User: My target is FliS, a flagellar secretion chaperone from Bacillota.

Target sequence: MAINNPYQQYKQNSINTATPAELTLMLYNGAIKFSLMAKMAMEEKNIEKTNEAILRAQAIVQELNMTLNMDYEISKEFRALYTFVLEKLLDANIQKKTSIIDDEVMPILEGMRDNWKLAIEEAKKPAGVQNVGSANAGV

Starting nanobody: EVKLVESGGGLVQPGGSLRLSCAASGSISSLLGVGWYRQTPGKQRDLVADIFRAGYITYGDSVKGRFTISRDNTKNTVYLQMNSLKPEDTAVYYCYGFDFLLNDYWGQGTQVTVSS

A model of the two together, with the target as the first chain:
């Protein structure tokens, strides 16, 4: 029997009512979390956990990449950044080098997350940021 | 709130095939990813395969080329086709999913035994 927790119900309602832009923000947060988990596993020299965390981070970035709407010009820039992050996650996993995560992966993911957060806040004003918010609008 | 129920496990000879099914009680398309882990006694669970909402698929190295994951959203079910089975594939296979907030959902597991 599942224990009903009001906090968990609140979190579930957040997903169910999230806009596509808010779901995208959740994906950035997920990619950041798994990239940090991969770094921690690398520091522990745990190859199995490293591989799993890298695969998870890559899958989330690929979700972002595969849901891009290429009708928007800015999506070309997003595709290039996602493609670069995918390559650097692979490089970090092959070399087992945490510096690749720190110096090449995390600045991009955190920068994109922060810019996306600003875009969501701007969309609450007249003349929204539809081009940015629509660039990753998935199905 | 999503519940995952596996089926299709059993005993099979080496070189044989099995198909596992995972039925979800909620909409399986509400999960960001869904797939399969396996566990042998005394070891940690290993990723077998998963499929993400947009269709991206990942396989564990030891099953790549032999196993195929697929999803049928109309039946709310994920499948794992396991071909060319080896004794090393003997394990409890768990259906596994996670949502956009990274909450985990696990099935009860189904036993697969590959024995000559």
């Amino acid at each position: 029997m599942a224990i009903n927790n009001p906090y968990q119900q609140y979190k579930q309602n957040s997903i169910n009512t999230a806009t596509p832009a808010e779901l995208t923000l959740m994906l950035y947060n997920g990619a950041i979390k798994f990239s940090l988990m991969a770094k921690m596993a690398m520091e522990e020299k745990n190859i199995e956990k490293t591989n799993e965390a890298i695969l998870r981070a890559q899958a989330i970035v690929q979700e972002l990449n595969m849901t891009l709407n290429m009708d928007y010009e800015i999506s070309k820039e997003f595709r290039a950044l996602y493609t670069f992050v995918l390559e650097k996650l692979l490089d970090a996993n092959i070399q087992k080098k945490t510096s690749i995560i720190d110096d090449e992966v995390m600045p991009i993911l955190e920068g994109m997350r922060d810019n996306w957060k600003l875009a969501i806040e701007e969309a609450k004003k007249p003349a929204g940021v539809q081009n940015v918010g629509s660039a990753n609008a998935g199905v | 709130e999503v519940k995952l129920v596996e089926s299709g496990g059993g005993l099979v000879q080496p070189g044989g095939s099995l198909r596992l099914s995972c039925a979800a009680s909620g909409s399986i398309s509400s999960l960001l990813g869904v797939g399969w882990y396996r566990q042998t006694p005394g070891k940690q669970r290993d990723l077998v395969a998963d499929i993400f909402r947009a269709g991206y698929i990942t396989y564990g190295d030891s099953v790549k080329g032999r196993f195929t994951i697929s999803r049928d959203n109309t039946k709310n079910t994920v499948y794992l086709q396991m071909n060319s089975l080896k004794p090393e594939d003997t394990a409890v296979y768990y259906c596994y999913g996670f949502d956009f907030l990274l909450n985990d959902y696990w099935g009860q597991g189904t036993q697969v035994t590959v024995s000559s």

Where is the site?

Advisor: It spans a helical surface of FliS, including hydrophobic L23, M26 and L27 and charged E52, R56 and E63. All structures and binding changes here come from computational prediction, not laboratory measurement.

User: What does the nanobody swap T58→I in CDR2 do in the first round?

Advisor: Predicted binding is stronger, making this the current lead. Threonine rests against FliS L55, while isoleucine only grazes L55 and A59. A more hydrophobic side chain may suit those neighbors, but the contacts don't explain the gain, especially as the binder's F52 and F98 lose some packing.

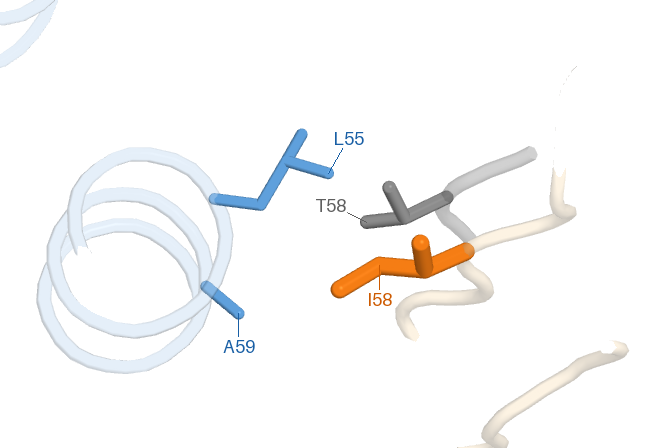
T58→I beside FliS L55 and A59, with the old side chain gray, the new one orange and target residues blue. The close-ups each come from a single predicted structure, whose polar contacts are dashed; a bond that most other predictions lack is treated as absent in the text.

User: And A54→N, in the same loop?

Advisor: The modelled interaction gets much weaker, so alanine stays. Its backbone hydrogen-bonds to FliS E63. The variant has no reliable pose, so crowding by the larger asparagine is only a possible cause.

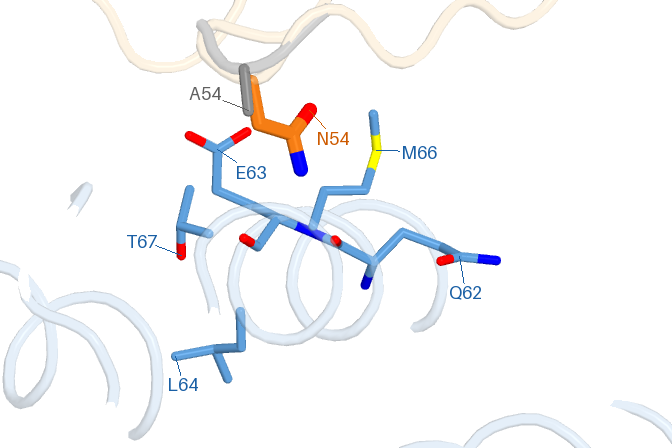
A54→N overlaid on the earlier pose, near FliS Q62, E63, M66 and T67.

User: What about D50→Y with Y56→W, both in CDR2?

Advisor: Predicted binding is far weaker, and both are dropped. In the current lead, D50 forms a salt bridge with FliS R56, and Y56 lies against FliS A59, Q62 and M66. Lost charge or added bulk could be responsible, but the variant cannot be placed with confidence.

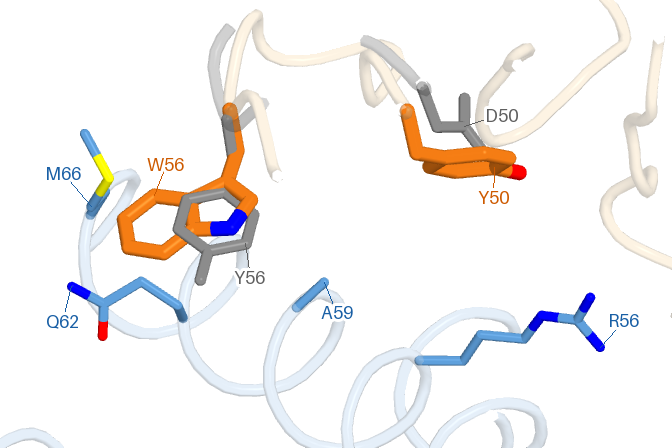
D50→Y and Y56→W with FliS R56, A59, Q62 and M66.

User: How does R53→I in CDR2 fare?

Advisor: It makes the modelled interaction much weaker and is not kept. Arginine only brushes FliS L23 and E63, and the variant's pose is uncertain, so contacts explain little. Perhaps acidic E63 prefers a polar neighbor.

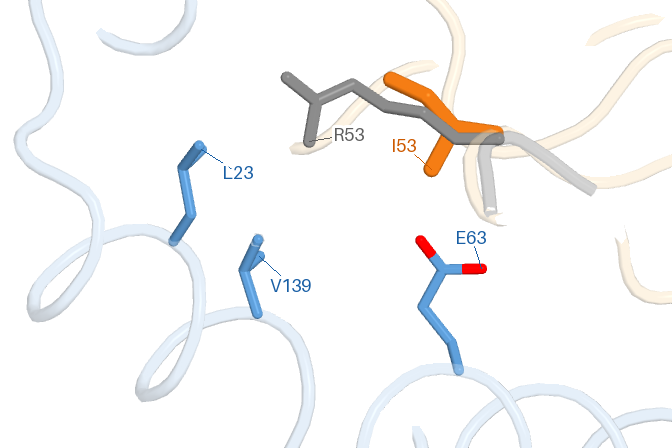
R53→I overlaid on the earlier pose, near FliS L23 and E63.

User: What about Y56→L by itself?

Advisor: Predicted binding is much weaker, so tyrosine remains. No dependable pose emerges, but leucine may be unable to match the ring's broad coverage of FliS A59, Q62 and M66.

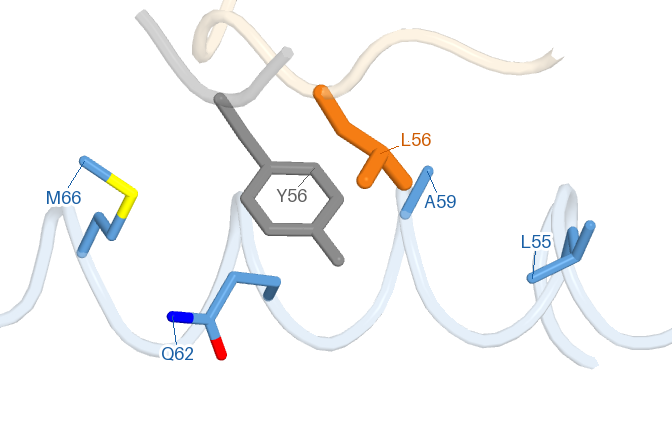
Y56→L with FliS L55, A59, Q62 and M66.

User: And Y56→V together with L32→G in CDR1?

Advisor: The modelled interaction gets far weaker, and the current lead stands. Its L32 nestles against FliS L27, I60 and E63. Both swaps shrink side chains and plausibly remove packing, though the new arrangement is unresolved.

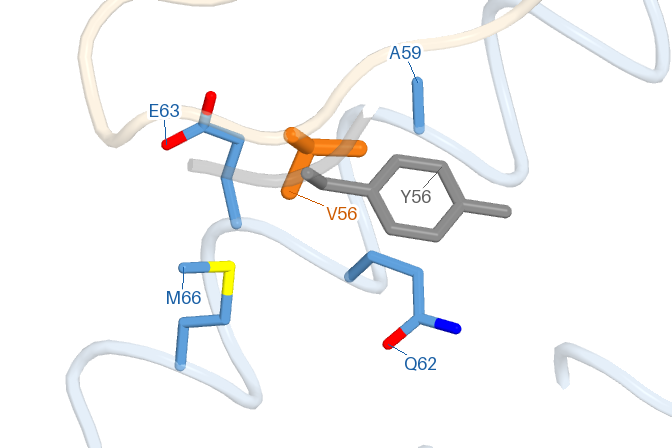
Y56→V with FliS A59, Q62, E63 and M66.

User: What happens with R53→H in CDR2 plus F100→Y in CDR3?

Advisor: Predicted binding is stronger, and both join the current lead. Histidine hydrogen-bonds to FliS E63, which arginine hardly reaches, while tyrosine preserves phenylalanine's contacts with FliS L23, M26 and L27. The new bond may help, but this round cannot separate the two swaps.

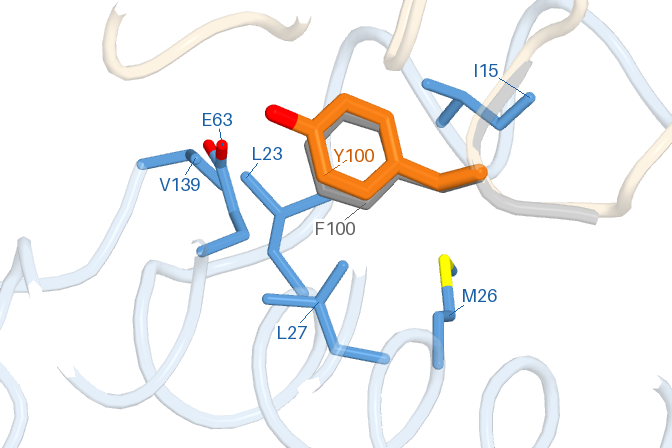
F100→Y with FliS I15, L23, M26 and L27.

User: How about L32→H in CDR1?

Advisor: The result is much weaker predicted binding, so leucine is retained. The variant has no trustworthy pose. A polar ring probably fits poorly where leucine meets hydrophobic FliS L27 and I60.

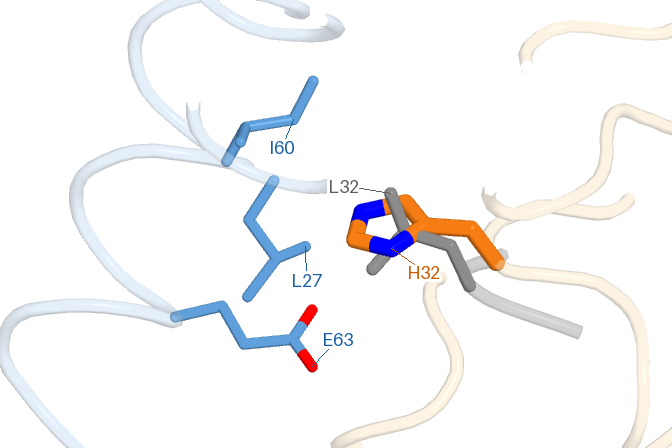
L32→H with FliS L27, I60 and E63.

User: And F98→I in CDR3?

Advisor: The modelled interaction gets much stronger, and this becomes the current lead. Phenylalanine merely skims FliS R56, whereas isoleucine packs against FliS F34. The binder's Y96 also settles against FliS R56. The smaller, branched side chain may fit the hydrophobic surface better while leaving room for its neighbor.

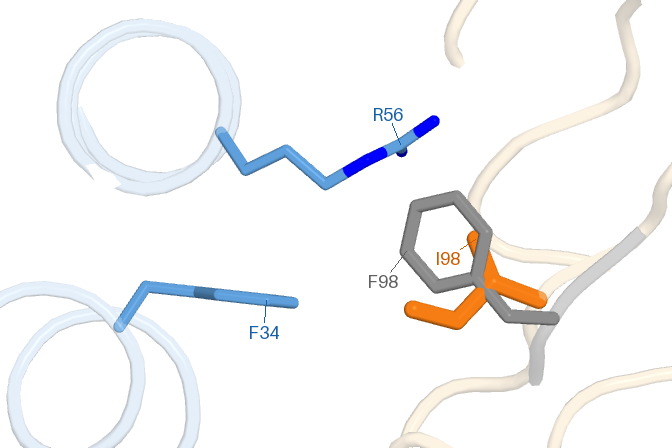
F98→I with FliS F34 and R56.

User: What about F52→W in CDR2 with L102→F in CDR3?

Advisor: Predicted binding is weaker, and neither is carried forward. Tryptophan keeps the contact with FliS A59 and adds I60. At binder position 102, phenylalanine keeps FliS G30 and F34 but trades K33 for M26 and I60. Despite new hydrogen bonds elsewhere, the binder's D50 loses its salt bridge, and its L32 and Y37 lose some packing. The extra bulk may unsettle nearby contacts.

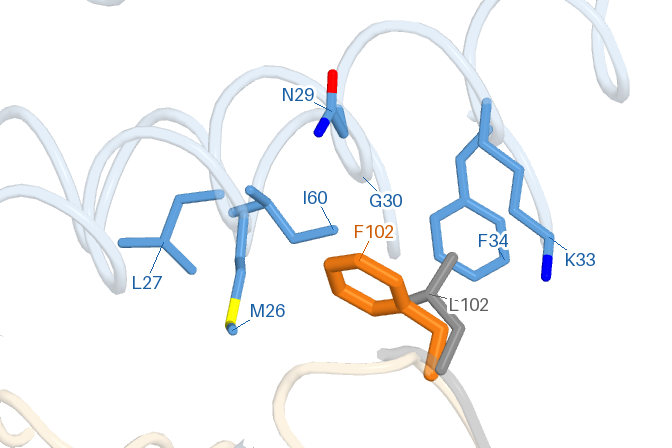
L102→F with FliS M26, G30, K33, F34 and I60.

User: What does Y56→M do in CDR2?

Advisor: It leaves the modelled interaction far weaker, so the current lead holds. Methionine still touches FliS A59 and Q62 and adds a backbone hydrogen bond with E63, but loses M66. The binder's H53 also loses its hydrogen bond, and its D46 approaches the like-charged FliS E48. Tyrosine's rigid ring may help align the interface.

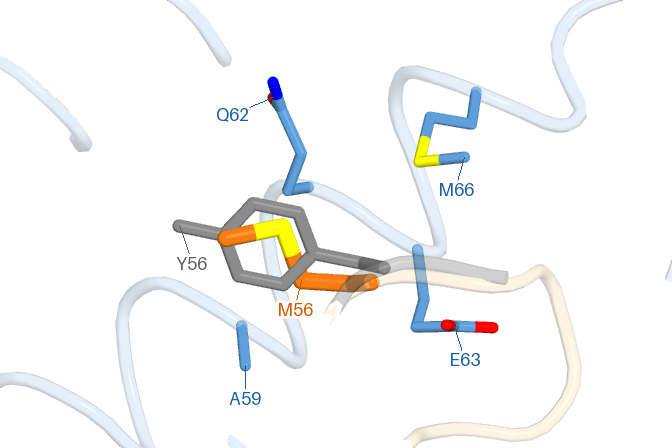
Y56→M with FliS A59, Q62, E63 and M66.

User: And Y100→N in CDR3?

Advisor: Predicted binding is much weaker, and the swap is discarded. Tyrosine covers FliS I15, L23, M26 and L27, while asparagine reaches only M26. The pose shifts, and the binder's H53 no longer bonds to FliS E63. Asparagine seems too small and polar for this patch.

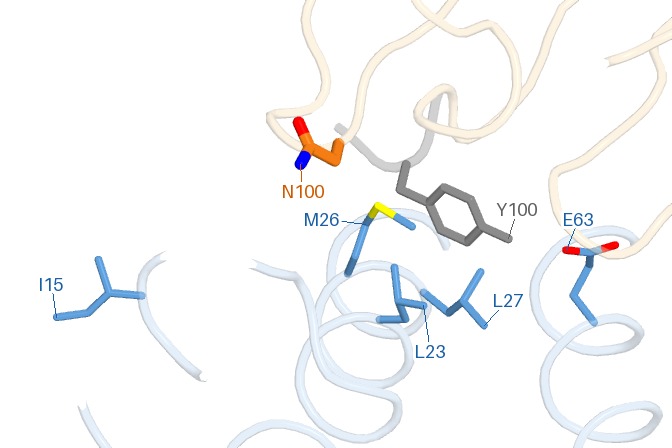
Y100→N with FliS I15, L23, M26 and L27.

User: How about D50→S with the reversal I58→T, both in CDR2?

Advisor: Together they make the modelled interaction weaker, so neither is adopted. Threonine regains its contact with FliS L55, but serine gives up the salt bridge to FliS R56 and finds no stable partner. The binder's Y96 switches from packing against that arginine to hydrogen-bonding with it. The lost charge may matter, but so may undoing the earlier gain.

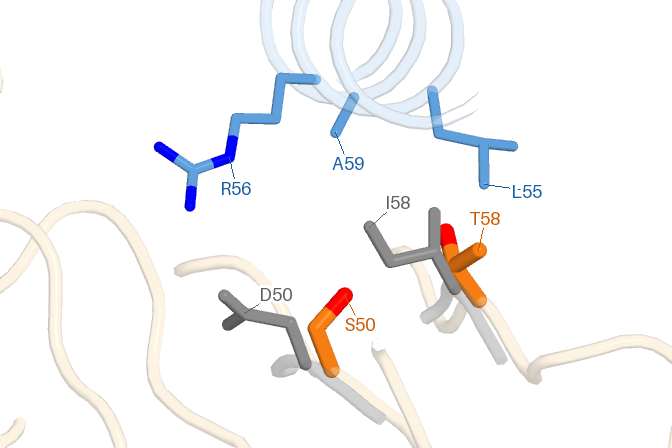
D50→S and I58→T with FliS L55, R56 and A59.

User: What about F52→G in CDR2 and L102→M in CDR3?

Advisor: Predicted binding is far weaker, leaving the current lead unchanged. Glycine loses the ring's packing on FliS A59 and only grazes E63. Methionine keeps FliS G30 and K33 but exchanges F34 for I60, and the binder's H53 loses its hydrogen bond. Either swap could account for the drop.

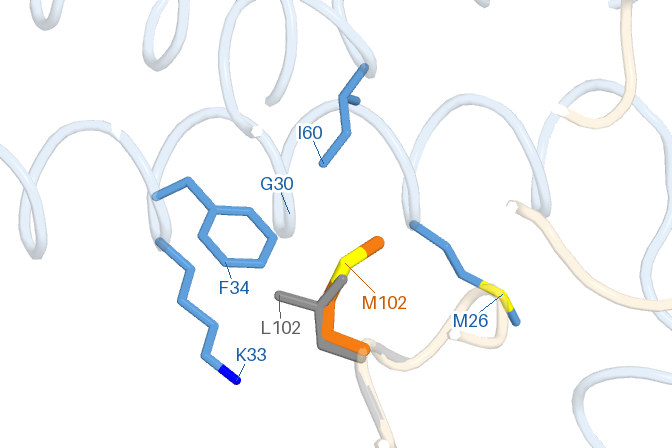
L102→M with FliS G30, K33, F34 and I60.

User: And Y56→W in CDR2 with Y100→R in CDR3?

Advisor: The modelled interaction gets much weaker, so both tyrosines stay. No pose is reliable enough to read. Arginine would bring charge to the hydrophobic patch around FliS L23, and tryptophan may be too bulky beside FliS A59.

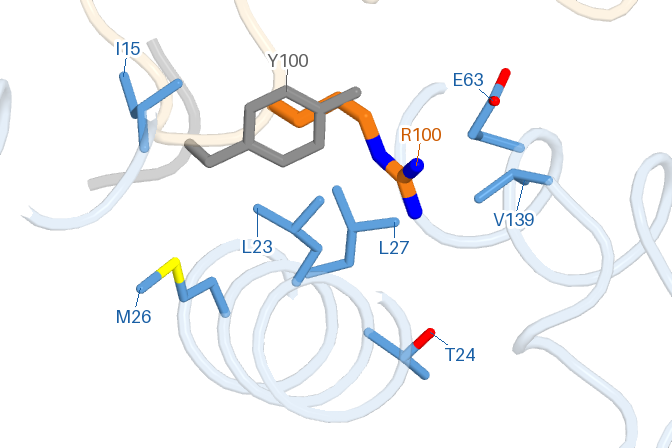
Y100→R with FliS I15, L23, M26 and L27.

User: Which design comes out best?

Advisor: The one carrying T58→I, R53→H, F100→Y and F98→I. Its predicted binding is much stronger than the starting nanobody's, and its interface is modelled with confidence.

Final sequence: EVKLVESGGGLVQPGGSLRLSCAASGSISSLLGVGWYRQTPGKQRDLVADIFHAGYIIYGDSVKGRFTISRDNTKNTVYLQMNSLKPEDTAVYYCYGIDYLLNDYWGQGTQVTVSS

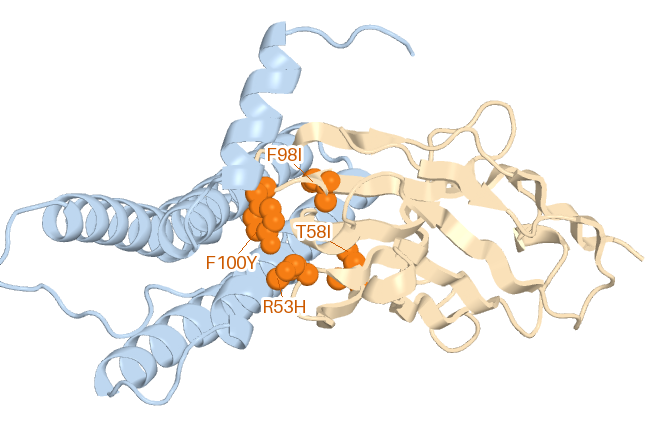
The final complex, with FliS pale blue, the nanobody pale orange and side chains that differ from the start as orange spheres.

User: What does this target want from a binder?

Advisor: The predictions favor fitted hydrophobic packing alongside specific polar partners. On the binder, that means tyrosine at 56 against FliS A59, Q62 and M66, and an aromatic ring at 100 over FliS L23, M26 and L27. It also means leucine at 32 beside FliS L27 and I60, isoleucine at 98 against FliS F34, and isoleucine at 58 for less obvious reasons. Near FliS E63, they favor a hydrogen-bond donor at binder position 53 and a small residue at 54.

The binder's D50, paired with FliS R56, appears worth keeping, as do its F52 and L102, though that evidence comes from paired swaps. The predictions argue against replacing tyrosine at 56, putting small polar or charged residues at 100, placing histidine at 32, or adding bulk at 52 and 102 together.